# Side-chain replacements in a minibinder against the thioesterase YbgC

An arginine on a loop between two strands marked the binding site on the target, the acyl-CoA thioester hydrolase YbgC from Acidobacteriota. It formed salt bridges with two acidic residues of the starting design, a helical minibinder of 74 residues. All structures and effects described here were computed, and none was confirmed by experiment.

Target sequence: MTAPESERPVARVEVEVRYAETDQMGVVHHANYLVWFELARTRLCALAGCHYAEIERSGYLLMVVGATLRYRAAARYGDRVEVTARLARLASRALTFAYEVRRAGELLATGTTEHLWVEAASRRPTTLPAPLRAPFGALAGRPGGEP

Starting binder sequence: GDDDELYGVSEEDLITELGRNFLKRFRAFKAGKAKDPARSAARFEEIRNLFVEALKEDDLPELRALLAQFEAAR

Backbone model:
């Protein structure tokens, strides 16, 4: 049993929306949200002591197999937004991150990314590497309160 | 068990949910409705192969049915 998603560790990244990230109507393209999500989840893992480059060097990949994005309001050029990430679901071979994008407290968008652990050499799904069990368990809000 | 108590989510439930989402996205892609510029036929095949490998480890009847639907739709 894991803690409610809202009680789990959260990473925050601030992004100032650039002109290049917007379409002709001044609205941020959905692909740029995915880049923002990556920044936030990378930060989240780093807070738990898990750095993506080191994980990959040890022979494992956390492969994105899907993403969702739901807009509430537009993000526009010049906005300063806060992107948050938390680990929403964690299983032995799969996990899901959840994200929120806010401008001055206003929720602009939510999203998720869906992942499988993969052994890099074989490209086959694998279980969560043993050294990562404690850090990822803490990110999932397991009982006992470890960050 | 150890996996369920540590993670709090059944492996079967989460992986099957991801498979359901995968099929939905593939159907949107085939219908010309996909907006993610990273989506391609090759990427869908790569992800499909990961789910096929996952079936070798566990009996996941719903995921197997979802992959059969993917095969029929591609």
């Amino acid at each position: 049993m894991t803690a409610p998603e809202s009680e789990r560790p959260v990473a925050r990244v601030e992004v100032e929306v650039r002109y290049a990230e917007t379409d002709q109507m001044g609205v941020v393209h959905h692909a740029n949200y995915l880049v923002w999500f990556e920044l936030a989840r990378t930060r989240l893992c780093a807070l738990a002591g898990c750095h993506y480059a080191e994980i990959e060097r040890s022979g494992y990949l956390l492969m994105v197999v899907g993403a969702t994005l739901r807009y509430r309001a537009a993000a526009r050029y010049g906005d300063r937004v806060e992107v948050t990430a938390r680990l929403a679901r964690l299983a032995s071979r799969a996990l899901t991150f959840a994200y929120e994008v806010r401008r001055a407290g206003e929720l602009l968008a939510t999203g998720t990314t869906e992942h499988l652990w993969v052994e890099a050499a074989s490209r086959r799904p694998t279980t969560l590497p043993a050294p990562l069990r404690a850090p990822f368990g803490a990110l999932a809000g397991r009982p006992g309160g470890e960050p | 068990g150890d996996d369920d108590e540590l993670y709090g989510v059944s492996e079967e439930d989460l992986i099957t949910e991801l498979g359901r989402n995968f099929l939905k996205r593939f159907r949107a892609f085939k219908a010309g409705k996909a907006k993610d510029p990273a989506r391609s036929a090759a990427r869908f095949e790569e992800i499909r192969n990961l789910f096929v490998e996952a079936l070798k480890e566990d009996d996941l009847p719903e995921l197997r049915a979802l992959l059969a639907q993917f095969e029929a739709a591609r």

The binder's first helix lay beside the target loop bearing that arginine, Arg93. Its second helix crossed the target's strands near Arg89 and Glu114, and its third ran past target Val65 and Pro125. Each step altered the best design so far, called the incumbent, and was judged against it.

## Step 1: A54I

With A54I, the predicted hold of the binder on the target tightened greatly. Ala54, in the binder's third helix, had only grazed target Arg93 and Pro125, whereas isoleucine packed against Leu116 and Pro125. The larger branched side chain probably filled space over this nonpolar patch, although binder Ile15 lost its own contact with Leu116. The variant became the incumbent.

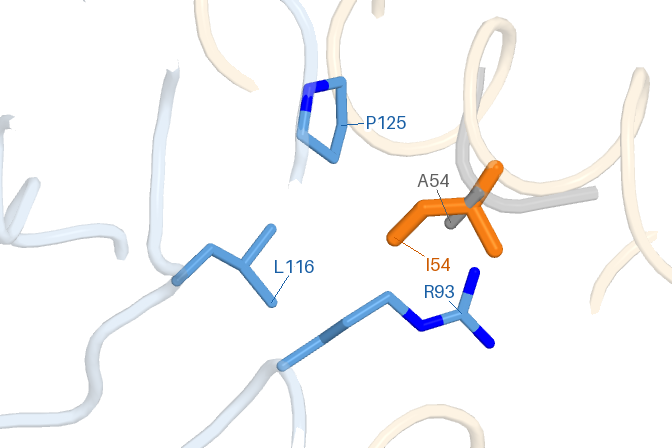
A54I beside target Arg93, Leu116 and Pro125, with the old side chain gray, the new one orange and target residues blue. The close-ups each come from a single predicted structure, whose polar contacts are dashed; only those that persist from model to model count as bonds in the text.

## Step 2: L18Q/E57Q

L18Q/E57Q was predicted to reduce affinity sharply. Leu18, in the binder's second helix, had packed against target Glu114, while Glu57, in the third, had no steady partner on the target. The variant could not be placed with confidence, and this step alone could not apportion the loss.

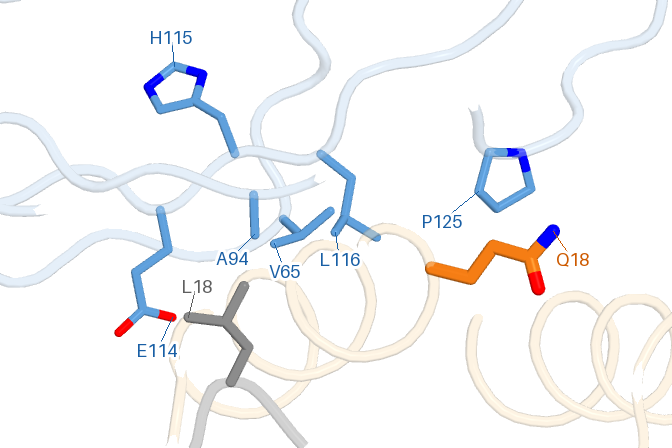
L18Q, laid onto the earlier pose, with target Val65, Ala94, Glu114, His115, Leu116 and Pro125.

## Step 3: L18Q

Assessed alone, L18Q fell far below the incumbent in predicted binding. Again no reliable pose emerged, so this replacement was sufficient to account for the previous result. Although binder Leu18 touched a target glutamate, it presumably used that residue's hydrocarbon portion, in a sheltered spot where a polar amide would be costly to bury.

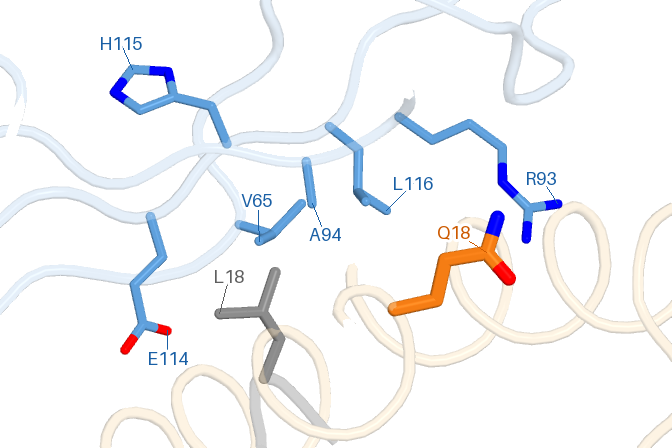
L18Q, laid onto the earlier pose, with target Val65, Arg93, Ala94, Glu114, His115 and Leu116.

## Step 4: Q69E

When Q69E was introduced, modelled binding was essentially unchanged. Neither glutamine nor glutamate at this position in the binder's fourth helix made steady contact with the target. A distant salt bridge between binder Asp3 and target Arg133 disappeared without evident cost.

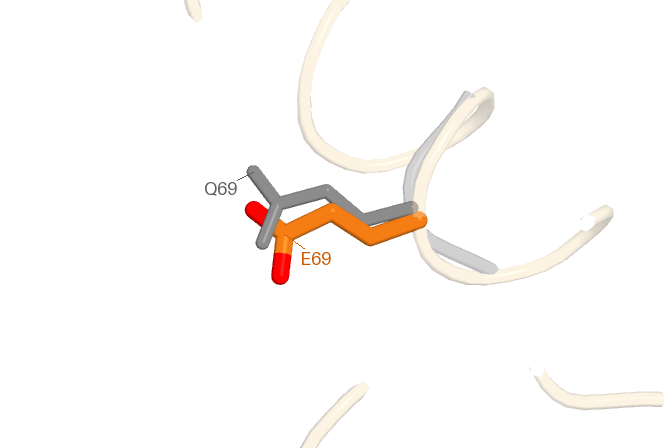
Q69E, with no target residue close enough to be drawn.

## Step 5: L50G

The L50G variant's predicted engagement with the target faded markedly. Leu50, in the binder's third helix, had packed against target Met63, Leu116, Val118 and Pro125, while glycine merely brushed Pro125. Removing the side chain probably left a hydrophobic cavity and may also have destabilized the helix.

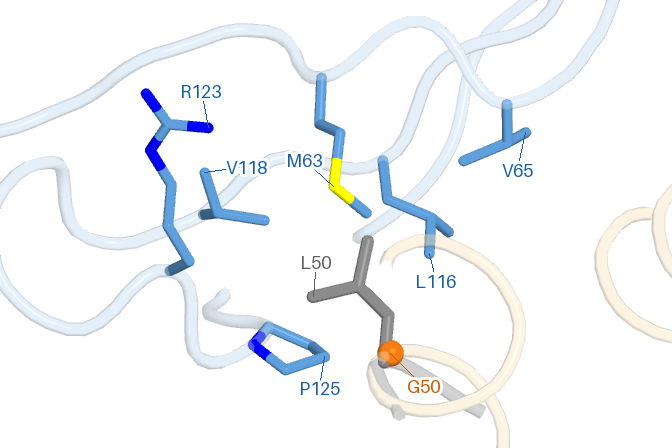
L50G with target Met63, Val65, Leu116, Val118, Arg123 and Pro125.

## Step 6: G8F

With G8F, the computed hold stayed about the same. Gly8, in a binder loop, had scarcely reached target Arg142. Phenylalanine packed against target Arg8, Leu90, Ala140 and Arg142, and its backbone formed a hydrogen bond with that of Leu90. Meanwhile binder Leu6 and Tyr7 lost contacts with target Arg142 and Leu128, respectively, which may have offset the gain.

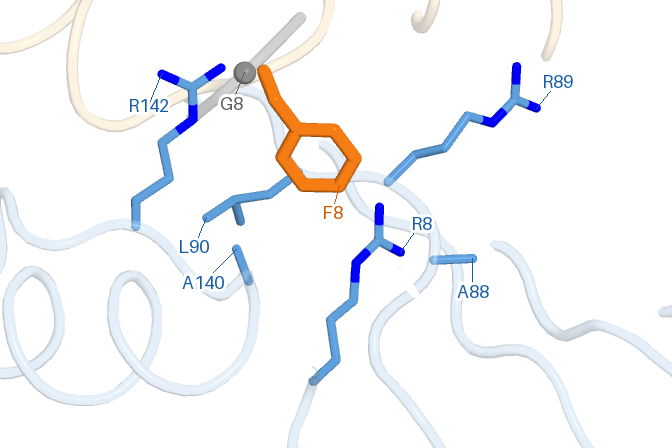
G8F with target Arg8, Ala88, Arg89, Leu90, Ala140 and Arg142.

## Step 7: E5D/R25D

E5D/R25D was predicted to be affinity-neutral. In the binder's first helix, position 5 lost its backbone hydrogen bond to target Arg142. In the second, Arg25 had packed on target Gly66, made hydrogen bonds to Thr68 and the Ala67 backbone, and formed a salt bridge with Glu114. Aspartate retained only glancing contact with Gly66 and Ala67. This polar network therefore seemed dispensable, though new packing of binder Asp36 on target Leu34 may have compensated.

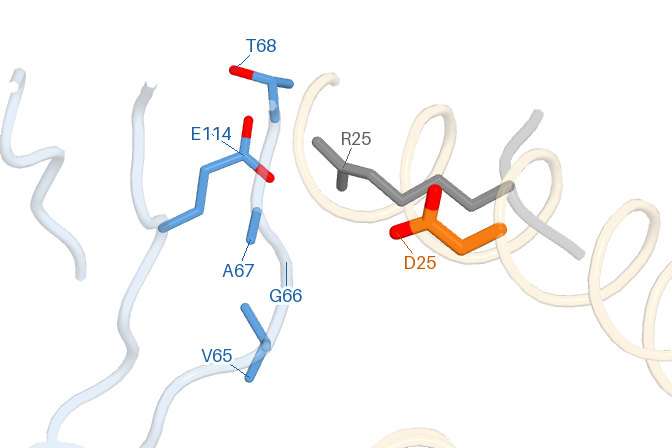
R25D with target Val65, Gly66, Ala67, Thr68 and Glu114.

## Step 8: E17Y/I54W

On assessment, E17Y/I54W underperformed the incumbent by a wide margin in predicted binding. It yielded no dependable pose. Tyrosine could not reproduce the salt bridge from Glu17, in the binder's second helix, to target Arg89, and tryptophan may have been too bulky for the place of binder Ile54 against target Leu116 and Pro125. Either could have been responsible.

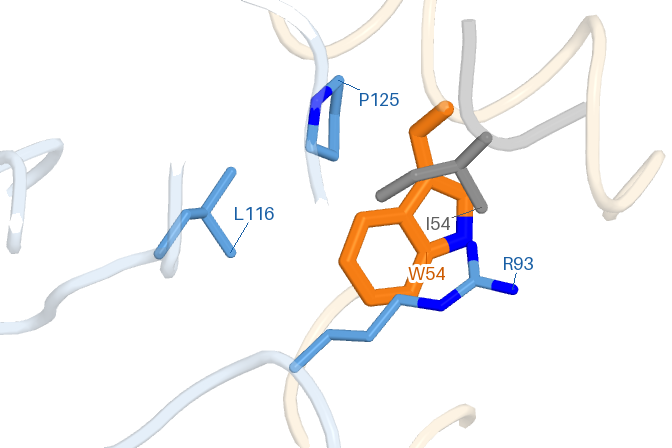
I54W with target Arg93, Leu116 and Pro125.

## Step 9: V9M/R25V

When V9M/R25V was introduced, predicted binding was weakened. Val9, in a binder loop, had packed on target Ala91, whereas methionine just touched Arg89. Valine at binder position 25 kept none of the arginine's contacts. Since aspartate had been tolerated there, those losses were an incomplete explanation. The change at position 9, or valine's poor fit to helices, may have contributed.

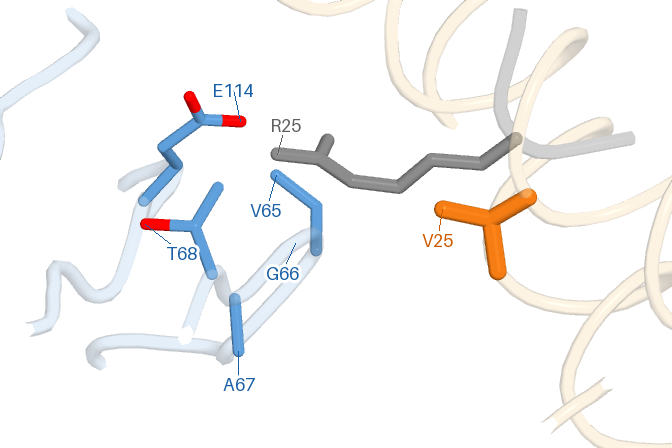
R25V with target Val65, Gly66, Ala67, Thr68 and Glu114.

## Step 10: E11R

The E11R variant's computed engagement dropped steeply. Glu11, in the binder's second helix, had packed on target Ala91 and Arg93, formed hydrogen bonds with Ser92 and the Arg93 backbone, and made a salt bridge with Arg93. The new arginine only skimmed Ala91 and Ser92. A long, positive side chain was probably unwelcome beside the target's own arginine.

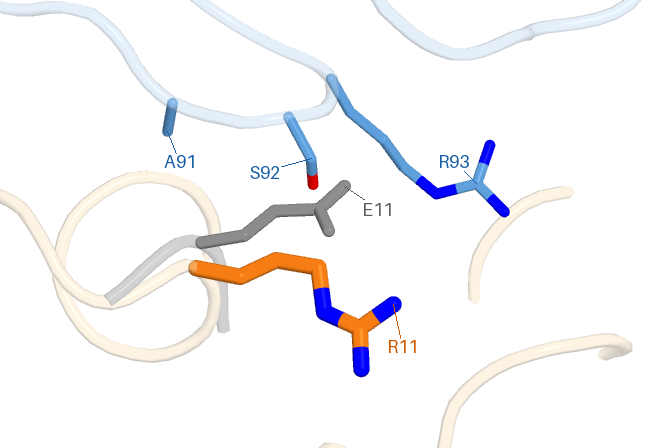
E11R with target Ala91, Ser92 and Arg93.

## Step 11: E5Q

With E5Q, the modelled hold was effectively unaltered. Binder residues 5 and 6 both lost their backbone hydrogen bonds to target Arg142. As in step 7, this attachment near the end of the target chain appeared to matter little.

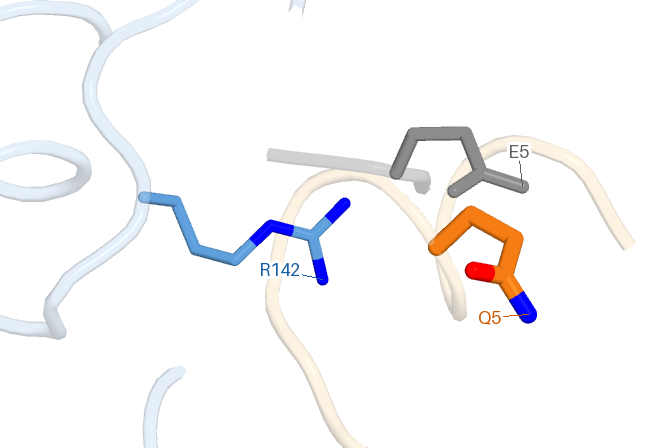
E5Q with target Arg142.

## Step 12: L6T

L6T was classed as neutral for predicted affinity. Leu6, in the binder's first helix, had made a backbone hydrogen bond to target Arg142, and threonine found no lasting partner. Binder Tyr7 also lost its packing on target Ala91, again suggesting some latitude at this edge.

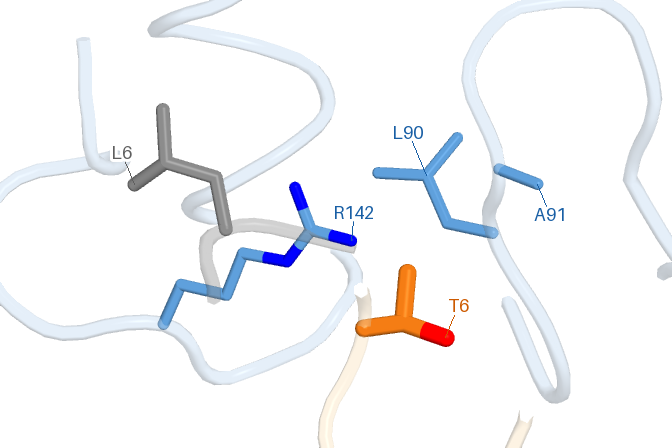
L6T, with the old binder laid onto the new pose, beside target Leu90, Ala91 and Arg142.

## Step 13: E11Q/L50M

E11Q/L50M performed like the incumbent in predicted binding. Binder Gln11 gave up the salt bridge but kept packing and hydrogen bonds along the target's Ala91 to Arg93 segment. Binder Met50 lost target Val118 while still covering Met63, Leu116 and Pro125. These results suggested that position 11 did not need a negative charge and that position 50 accepted another sizeable hydrophobic residue.

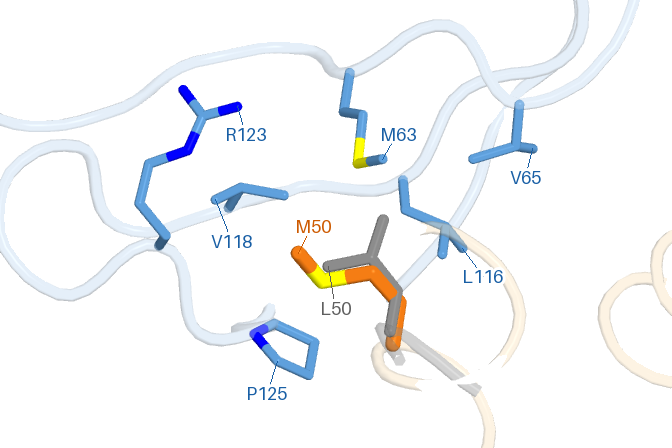
L50M with target Met63, Val65, Leu116, Val118, Arg123 and Pro125.

## Step 14: I15F/I54A

When I15F/I54A was introduced, predicted binding was severely weakened. No credible pose remained. Reverting binder position 54 removed the isoleucine that had packed on target Leu116 and Pro125. The starting design had nevertheless found a pose with alanine there, so a ring in place of Ile15, which lay in the binder's second helix against target Arg93, may have added to the damage.

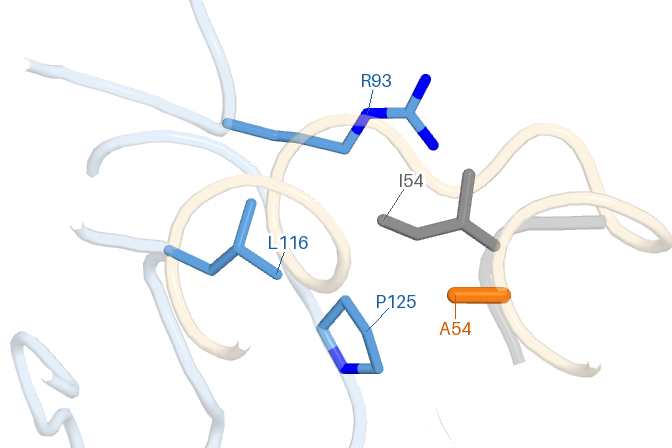
I54A, laid onto the earlier pose, with target Arg93, Leu116 and Pro125.

## Step 15: Y7S/R25K

The Y7S/R25K variant's modelled engagement declined. Tyr7, in the binder's first helix, had packed on target Leu90, Ala91, Ser92 and Leu128, and serine held none of them. Binder Lys25 kept only the hydrogen bond to the target's Ala67 backbone, and the pose shifted. Given the earlier tolerance of Asp25, loss of the aromatic ring was the likelier cause, although it was not tested alone.

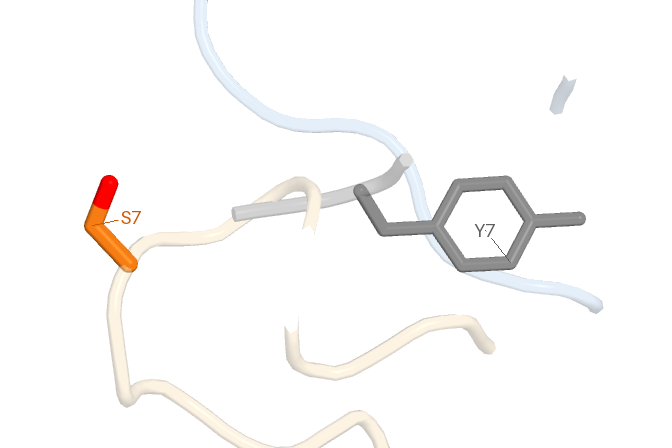
Y7S, with the old binder laid onto the new pose and no target residue close enough to be drawn.

## Step 16: E11A/R39F

With E11A/R39F, the predicted hold tightened. Binder Ala11 surrendered the glutamate's polar bonds and only lightly touched target Ala91, Ser92 and Arg93. In a binder loop, Arg39 had grazed target Val65, Gly66 and Ala67, whereas phenylalanine packed on Val64, Val65 and Gly66.

Binder Leu14, Leu18 and Phe51 also gained packing on target Ala91, Val65 and Leu116, respectively, while binder Arg25 lost its salt bridge to target Glu114. The exchange of polar for nonpolar contact may have helped, but neither replacement could be credited separately. Both were carried forward with A54I in the new incumbent.

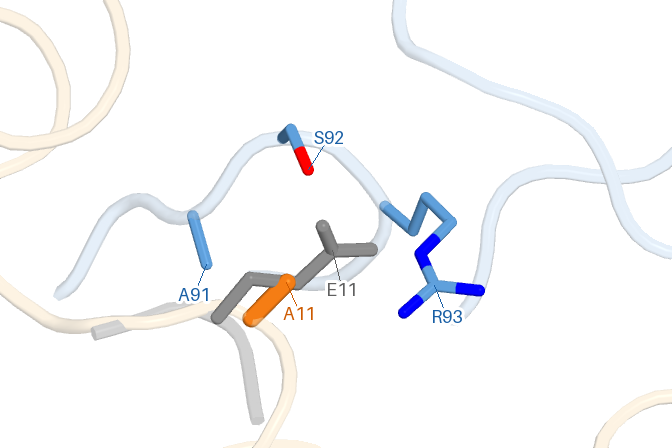
E11A with target Ala91, Ser92 and Arg93.

## Step 17: F39A

F39A was computed to be affinity-neutral. Binder Ala39 lost the ring's packing on target Val64, Val65 and Gly66, while binder Arg25 recovered its contacts with target Gly66 and Glu114. The ring was thus unnecessary for the previous gain, which may have come from Ala11, from removing Arg39, or from both.

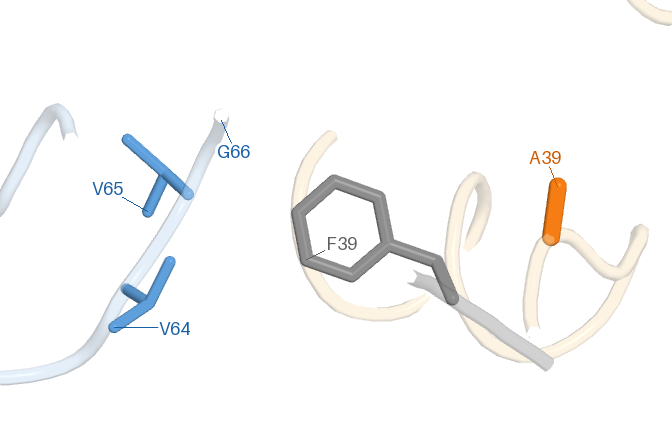
F39A with target Val64, Val65 and Gly66.

## Step 18: F51V

Once assessed, F51V ranked far beneath the incumbent in predicted binding. Phe51, in the binder's third helix, had packed on target Leu116, and with valine the complex had no well-defined pose. That contact had come and gone in other variants without such an effect, so the ring may also have supported the binder's own helical packing.

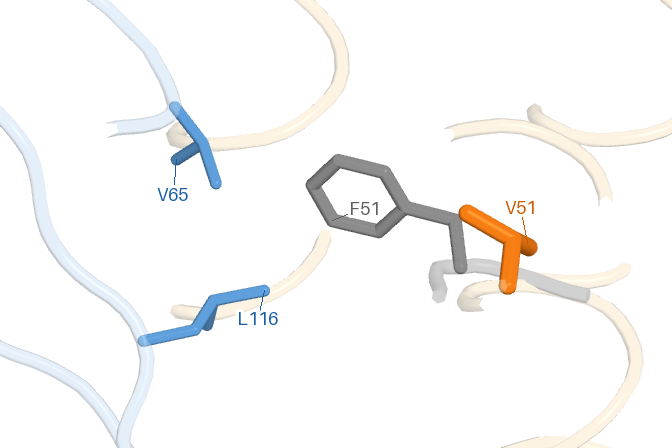
F51V, laid onto the earlier pose, with target Val65 and Leu116.

## Step 19: E46D/I47V

When E46D/I47V was introduced, modelled binding was greatly weakened. Both replacements shortened side chains in the binder's third helix. Asp46 lost the glutamate's salt bridge to target Arg123 and only brushed Met63. Val47 still packed on target Val65, but binder Phe39 lost contact with target Val64. The broken salt bridge was the most visible change, though reduced bulk at position 47 could also have mattered.

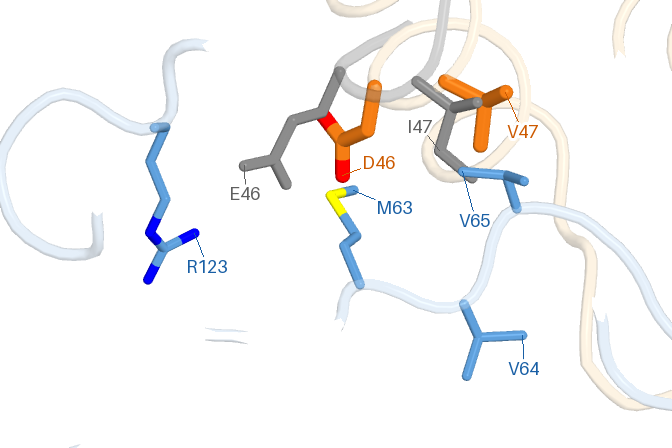
E46D/I47V with target Met63, Val64, Val65 and Arg123.

## The final design and the preferences of the site

The best design was that of step 16, carrying E11A/R39F/A54I. Its interface was confidently modelled, and its predicted binding far exceeded that of the start.

Final binder sequence: GDDDELYGVSAEDLITELGRNFLKRFRAFKAGKAKDPAFSAARFEEIRNLFVEILKEDDLPELRALLAQFEAAR

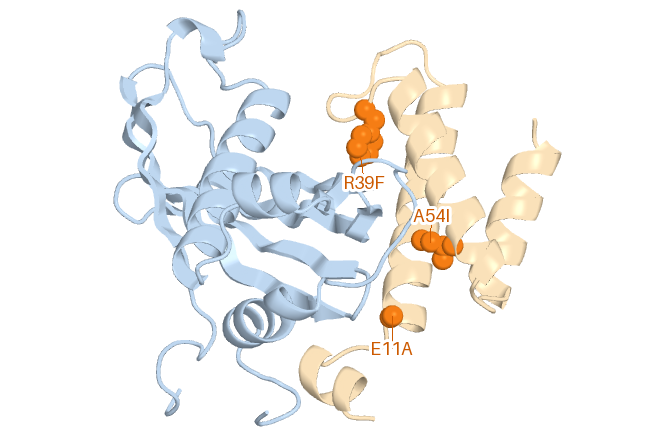
The final complex, with the target pale blue, the binder pale orange and side chains differing from the start as orange spheres.

The predictions favored, above all, hydrophobic coverage of the target surface formed by Val65, Leu116, Val118 and Pro125. On the binder, this meant leucine or methionine at position 50, phenylalanine at 51, isoleucine at 54 and leucine at 18. Glycine at 50, valine at 51, alanine at 54 and glutamine at 18 were each disfavored.

Paired replacements gave less certain support for keeping binder Tyr7 against the target's Leu90 to Ser92 segment, Ile15 against Arg93 and Ile47 against Val65. The same held for binder Glu17 and Glu46 opposite target Arg89 and Arg123, and for avoiding tryptophan at binder position 54.

Beside target Arg93, binder position 11 accepted alanine, glutamine or glutamate, but the predictions argued strongly against arginine. Binder positions 5, 6, 8 and 69 tolerated the changes tried, and neither the polar network of Arg25 nor the ring of Phe39 appeared essential. Overall, the models favored well-fitted nonpolar side chains at the center of the interface over additional contacts at its edges.